User: Which surface of the target does this binder cover? The target is a TOBE domain-containing protein from Pseudomonadota, possibly just one domain of it, and the design is a 77-residue minibinder.

Target sequence: MNELPGQLLALEQEHGVLLADVAVDGAPFTALLLHAGAQPQWPLGAAVRLSFKETEIALAKNLRGELSFRNRHPATVTGIGHGKLLTAVQLQFGPHALTSVITSGSARRLQLQVGDQVEWLVKANEMQIELLATTSP

Starting binder sequence: GREEVEEAARKLFEGKYKNLEEILGDFRELIYAAFEVSKDLARKLVEVLRYVAEGRFENVEALKKRIREVIDEYKAQ

Computed backbone of the complex, before any changes:
Amino acid sequence: MNELPGQLLALEQEHGVLLADVAVDGAPFTALLLHAGAQPQWPLGAAVRLSFKETEIALAKNLRGELSFRNRHPATVTGIGHGKLLTAVQLQFGPHALTSVITSGSARRLQLQVGDQVEWLVKANEMQIELLATTSP
Amino acid sequence: GREEVEEAARKLFEGKYKNLEEILGDFRELIYAAFEVSKDLARKLVEVLRYVAEGRFENVEALKKRIREVIDEYKAQ
Repeated sequence: MNELPGQLLALEQEHGVLLADVAVDGAPFTALLLHAGAQPQWPLGAAVRLSFKETEIALAKNLRGELSFRNRHPATVTGIGHGKLLTAVQLQFGPHALTSVITSGSARRLQLQVGDQVEWLVKANEMQIELLATTSP
Repeated sequence: GREEVEEAARKLFEGKYKNLEEILGDFRELIYAAFEVSKDLARKLVEVLRYVAEGRFENVEALKKRIREVIDEYKAQ
């Protein structure tokens, strides 16, 4: 499980769908919750945590064009753990270390190497968001 | 770009707001413009937004003053 701290920029709700914009270290992120019930009122600027599964991070190398992925950011490959079916790829995104798990066939097709500049992608609905406490006992 | 940051900042500084809630829309637009220009500027403006959420500003003019300071520092670079 990958985690990123951030600040809430926007929160919109319609018919049980919640859309949140979050800033992480000066970069924009989006979380989409498709089955949100009543949500607490989160003030803009509040500290939040984004979390997402390692298997939900797609990687792109030399990609051109536009995608419907709302979260698309550059990273450097810092490590690669090859398995028979799955390959774990360590990424550096600014000060944050992330792990992507892709099929080994995909890792070979992308010719991934340590030092590669890649884009990492996560769909908005694969982002979990939670408010960090603003008051402590 | 820089032109979008300048326009968003001008709109915010010239705007008339009754309270902190009314300025947040224009402030967010300024932050979005900053993402495309400078990661450092965006990060500092987002920090100011966090202080709003923490209740650190007494009024709109105090918030505008802090935002102006951040932008002036950026322009001085």

Reply: It covers a largely nonpolar patch formed by the target's strand residues L9, A10, A23, A27, P28 and G45 and loop residues G26 and L44. The target's Q7, D21 and D25 add polar groups. The binder meets this surface with its second and third helices. All structures and binding effects described here are computed, and none is measured.

User: With the starting design as the reference, what does the binder mutation K39R do?

Reply: K39, early in helix 3, lies against the target's D25 and G26 and forms a salt bridge with D25. The mutation is expected to reduce affinity, and the candidate has no reliable bound pose. Arginine keeps the positive charge, so charge alone is apparently not enough beside this loop.

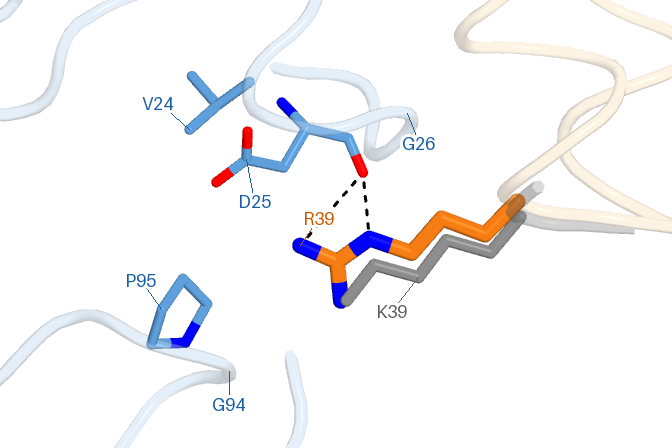
K39R is shown near the target's D25 and G26, with the old side chain gray, the new one orange and target residues blue. Dashes in these pictures mark polar contacts in a single prediction; the description keeps to bonds found in a majority of the models.

User: What about F35W with R50K?

Reply: F35 in helix 2 spreads across the target's L9, A23, G26, A27 and P28, while R50 in helix 3 rests on its Q7. The pair scores far below the reference, and its placement is uncertain. Tryptophan may be too bulky for the phenylalanine's site, though the two effects cannot be separated here.

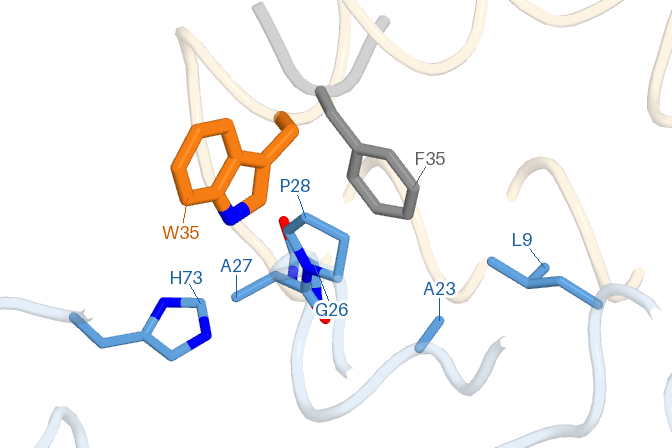
F35W, overlaid on the reference pose, appears with the target's L9, A23, G26, A27 and P28.

User: How does R56K fare?

Reply: R56 sits in a binder loop and makes no lasting contact with the target. Computed binding goes down, and no dependable pose emerges. The contacts do not explain this result.

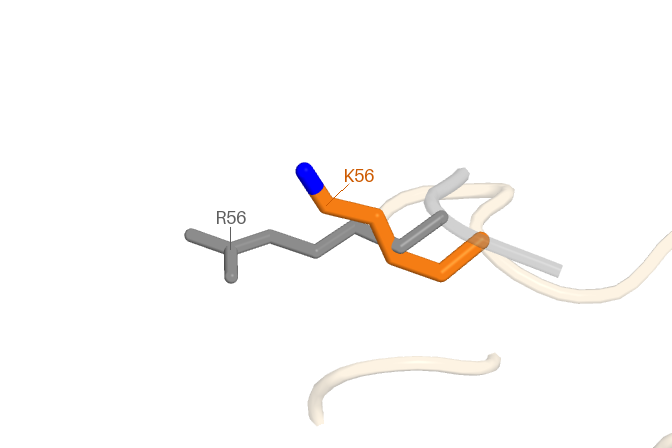
R56K is shown with no target residue near enough to draw.

User: Suppose L24K and A53M are combined.

Reply: L24 in helix 2 meets the target's L44, and A53 in helix 3 sits against its P43 and G45. Together the mutations are expected to hurt greatly, leaving the binding mode unresolved. Lysine brings charge to a leucine pairing, and methionine needs room where alanine fits closely. Either could be responsible.

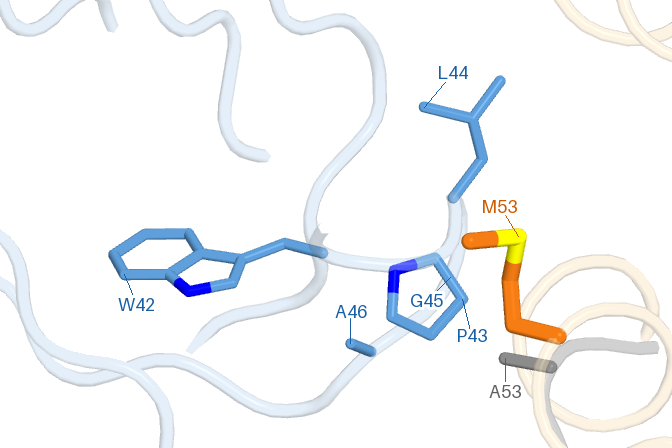
A53M, overlaid on the reference pose, is drawn beside the target's P43, L44 and G45.

User: What happens with F35Y alone?

Reply: This changes the ring lying across the target's L9, A23 and G26 to P28. Computed binding drops sharply, and the model cannot place the binder with confidence. Tyrosine adds only a hydroxyl, which suggests that the site lacks either the space or a hydrogen-bonding partner for it.

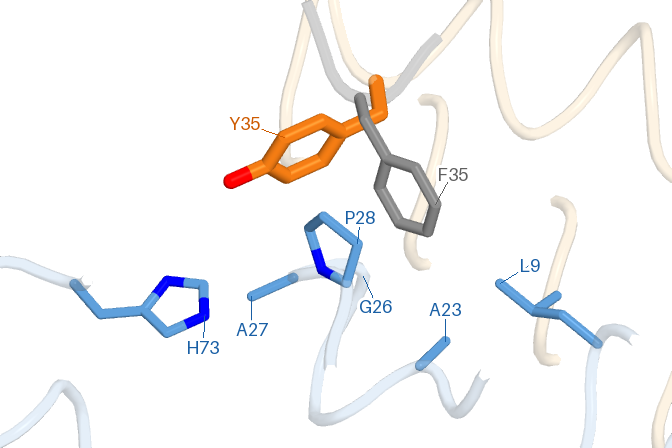
F35Y is shown with the target's L9, A23, G26, A27 and P28.

User: And F35Y together with Y32M?

Reply: Besides F35's nonpolar patch, this involves Y32 in helix 2, which touches the target's L9 and hydrogen-bonds to its D21. The candidate scores well below the reference, with no settled pose. Methionine cannot make that hydrogen bond, but F35Y is already costly alone, so the share of Y32M is unknown.

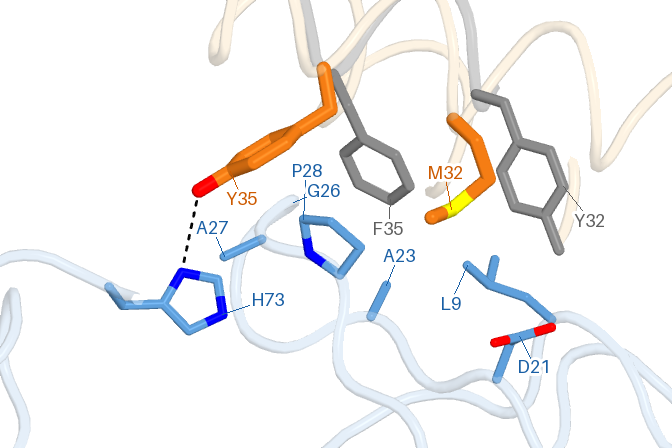
F35Y and Y32M appear with the target's L9, D21, A23 and P28.

User: What do K39F and L49V do as a pair?

Reply: K39 supplies the salt bridge to the target's D25, and L49 in helix 3 contacts its L9, L44 and G45. The pair is expected to reduce affinity substantially. No convincing complex is predicted. An aromatic ring may suit the acidic loop poorly, and valine, branched close to the backbone, is less favorable in a helix than leucine.

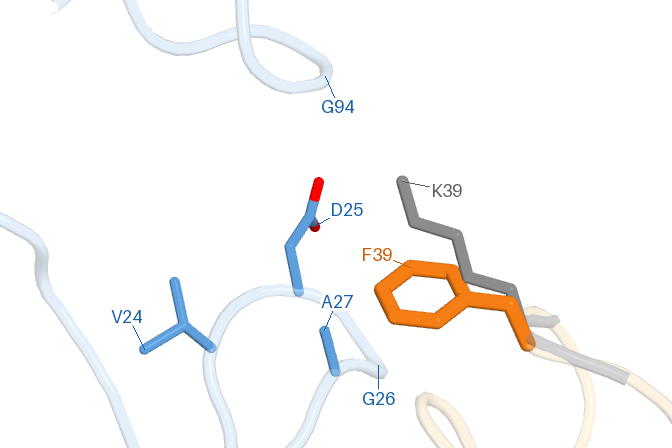
K39F, overlaid on the reference pose, is shown by the target's V24, D25 and G26.

User: How about L24Y with V46A?

Reply: L24 leans on the target's L44, while V46 in helix 3 covers its Q7 and A23. Computed binding falls a long way, and the binder's position becomes uncertain. Tyrosine might crowd one contact, or alanine might leave a gap at the other.

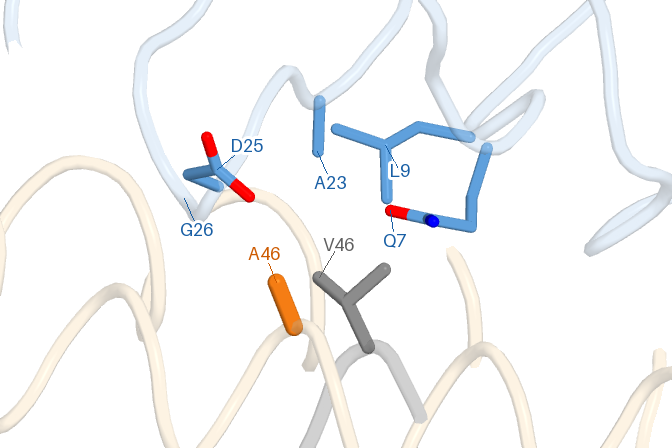
V46A is drawn with the target's Q7, L9 and A23.

User: What is predicted for F35V with L49M?

Reply: Both F35 and L49 reach the target's L9, with F35 extending toward its P28 and L49 toward its L44 and G45. This candidate scores below the reference and lacks a trustworthy pose. Valine probably covers too little of the ring's footprint, although the methionine's part is not isolated.

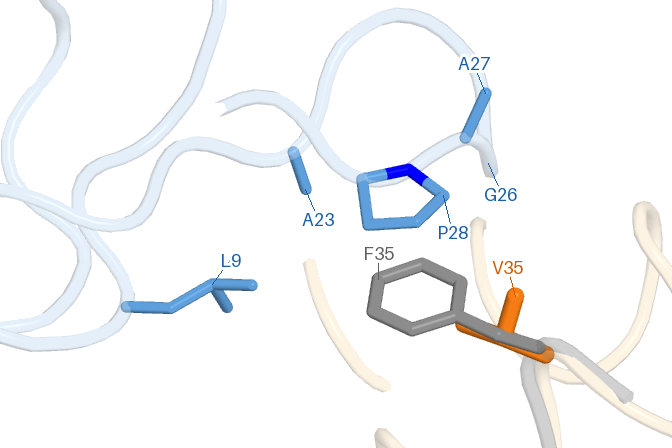
F35V, overlaid on the reference pose, faces the target's L9, A23, G26, A27 and P28.

User: And I31V with R43K?

Reply: I31 in helix 2 rests on the target's L9, and R43 in helix 3 only grazes its D25 and G26. These mutations are expected to hurt considerably, and the predicted docking is unreliable. Both preserve the chemistry while shortening the side chain, so reach may matter at one or both positions.

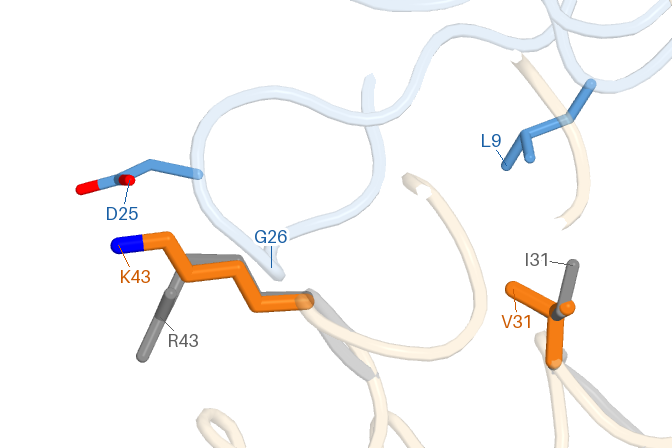
R43K and I31V, overlaid on the reference pose, appear with the target's L9, D25 and G26.

User: What comes of L49G with R50Q?

Reply: L49 contacts the target's L9, L44 and G45, and neighboring R50 lies on its Q7. The candidate scores far below the reference, without a well-defined pose. Glycine may loosen helix 3 as well as giving up the side chain, while glutamine removes a positive charge. Neither can be singled out.

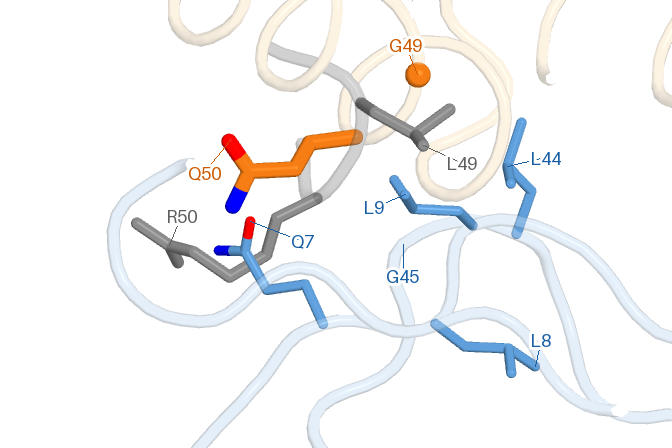
R50Q and L49G are shown near the target's Q7, L9, L44 and G45.

User: What about K39P with R50K?

Reply: K39 pairs with the target's D25 and touches its G26, and R50 meets its Q7. The combination is expected to enhance affinity, so it becomes the reference. P39 just brushes the target's G26, with the salt bridge gone, and K50 keeps the contact with Q7. Proline often suits the first turn of a helix and may steady this one. The gain belongs to the pair, but it shows that the salt bridge is dispensable in this setting.

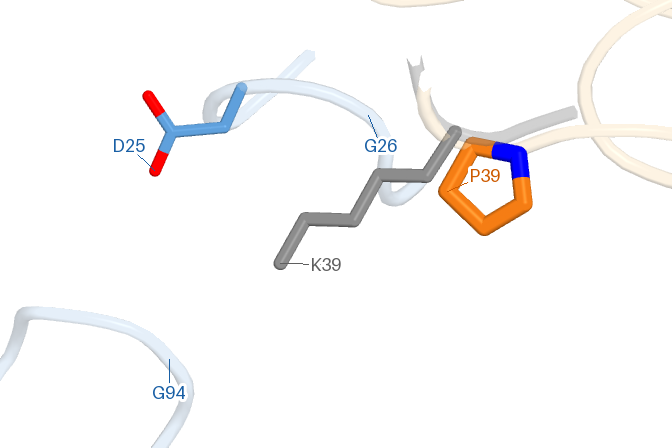
K39P is drawn beside the target's D25 and G26.

User: On that reference, what does Y32I do?

Reply: Y32 lies on the target's L9 and hydrogen-bonds to its D21. Computed binding goes down steeply, and no pose is predicted with confidence. Like methionine earlier, isoleucine has neither the ring nor the hydroxyl. This single mutation suggests that at least one of those features matters.

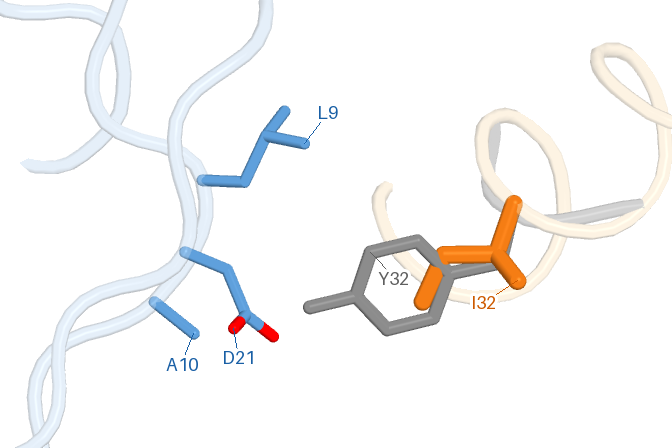
Y32I, overlaid on the reference pose, is shown with the target's L9, A10 and D21.

User: How do L49V and K50H fare together?

Reply: In this reference, L49 touches the target's L44 and G45, and K50 touches its Q7. The pair is expected to reduce affinity markedly, and the arrangement of the complex is unclear. Valine again may sit awkwardly in the helix, while histidine is shorter than lysine and mostly uncharged. Either may contribute.

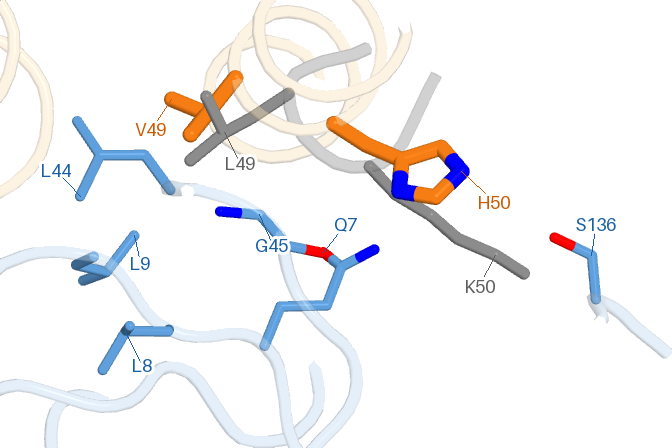
L49V and K50H appear near the target's Q7, L9, L44 and G45.

User: What does V37A do?

Reply: V37, toward the end of helix 2, has no persistent contact with the target. The mutation is expected to help and is carried into the reference. A37 makes no steady contact either, and the binder's R28 loses its contact with the target's A10. The interface does not explain the gain, though alanine's greater preference for helices might.

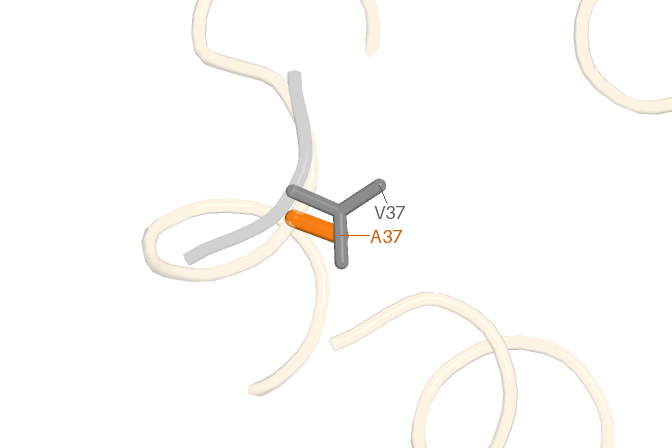
V37A is shown with no target residue within drawing range.

User: And L49A?

Reply: L49 sits against the target's L44 and G45. This candidate scores above the reference and replaces it. A49 still touches the target's L44, the binder's F27 now joins it there, and the binder's R28 gains a hydrogen bond to the backbone of the target's L9. A smaller side chain may let the helices settle differently against the target. Unlike the glycine and valine tried in earlier pairs, alanine also strongly favors a helix.

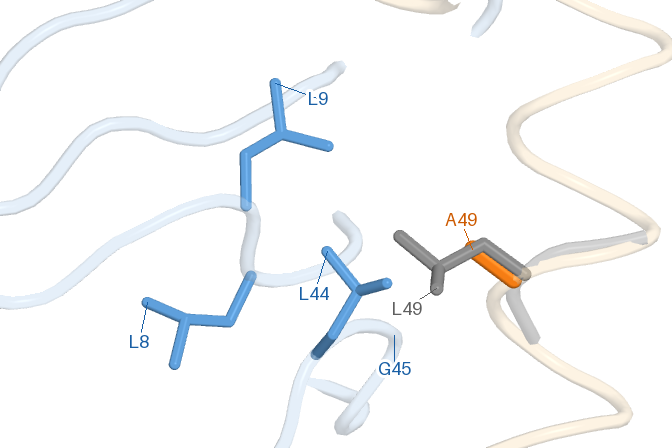
L49A is drawn with the target's L8, L9, L44 and G45.

User: What happens with F35A?

Reply: F35 still spans the target's L9, A23, G26, A27 and P28. Computed binding goes down heavily, and the candidate has no credible pose. A methyl group probably leaves most of that patch uncovered.

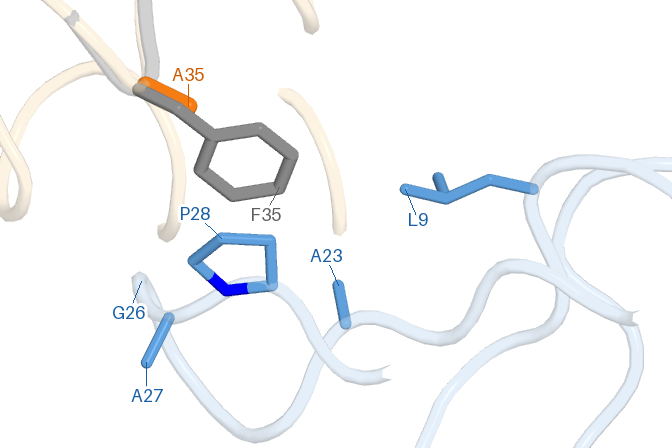
F35A, overlaid on the reference pose, appears with the target's L9, A23, G26, A27 and P28.

User: What about R28A with F35M?

Reply: R28 in helix 2 hydrogen-bonds to the backbone of the target's L9, and F35 covers the patch from that leucine to P28. The pair scores far below the reference. A28 only skims the target's L9 and L44, while M35 retains its L9, A23 and P28 but misses G26 and A27. The lost hydrogen bond, the narrower coverage or both could account for the drop.

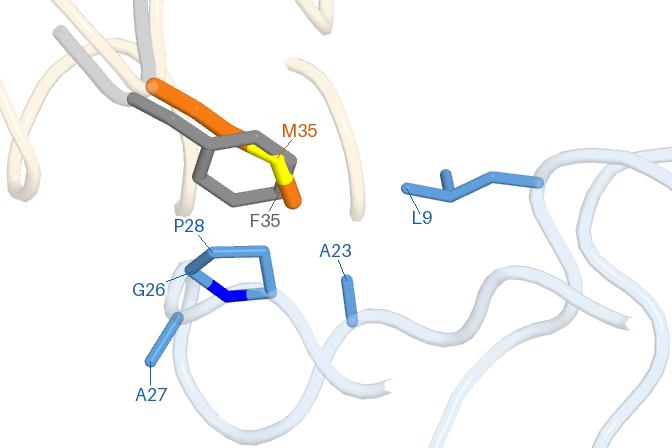
F35M is shown with the target's L9, A23, G26, A27 and P28.

User: How does A42W fare?

Reply: A42 in helix 3 lightly touches the target's G26. The mutation is expected to hurt badly, and the binder no longer has a clear predicted position. The helix probably passes too close to the target's loop to accommodate tryptophan.

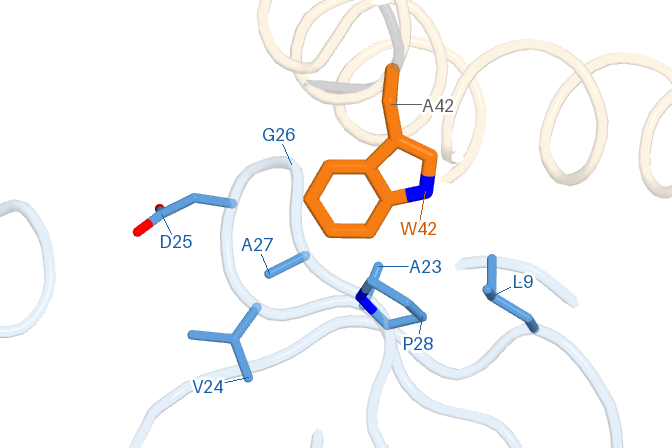
A42W, overlaid on the reference pose, is drawn by the target's A23, V24, D25 and G26.

User: Which design is best overall?

Reply: It is the one carrying V37A, K39P, L49A and R50K. It scores far above the starting design in predicted binding, and its interface is modelled with confidence.

Final binder sequence: GREEVEEAARKLFEGKYKNLEEILGDFRELIYAAFEASPDLARKLVEVAKYVAEGRFENVEALKKRIREVIDEYKAQ

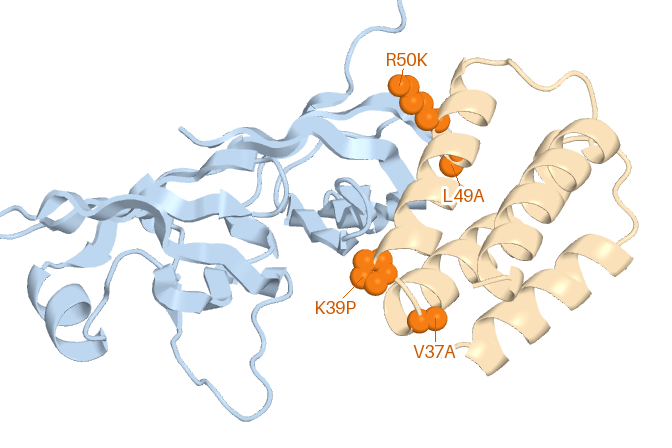
The whole final complex shows the target in pale blue, the binder in pale orange and the side chains that differ from the start as orange spheres.

User: So what does this target want from a binder?

Reply: The predictions favor phenylalanine at binder position 35, covering the target's L9, A23 and G26 to P28, and tyrosine at 32, reaching its L9 and D21. Around them, the binder's I31 meets the target's L9, V46 meets Q7 and A23, and L24 and F27 meet L44, all through nonpolar side chains. The binder's R28 bonds to the target's backbone at L9, R43 lies on D25, and K50 lies on Q7. These surrounding positions have less direct support, since none is mutated alone.

Small residues are favored at binder positions 42 and 49, and probably at 53 beside the target's G45. Alanine is preferred to valine at 37, away from the interface, and proline at 39 is favored in combination with lysine at 50. The predictions argue against shrinking F35 or adding to its ring, replacing Y32 with an aliphatic residue, putting bulk at 42, or assuming that a swap is harmless because it keeps the charge.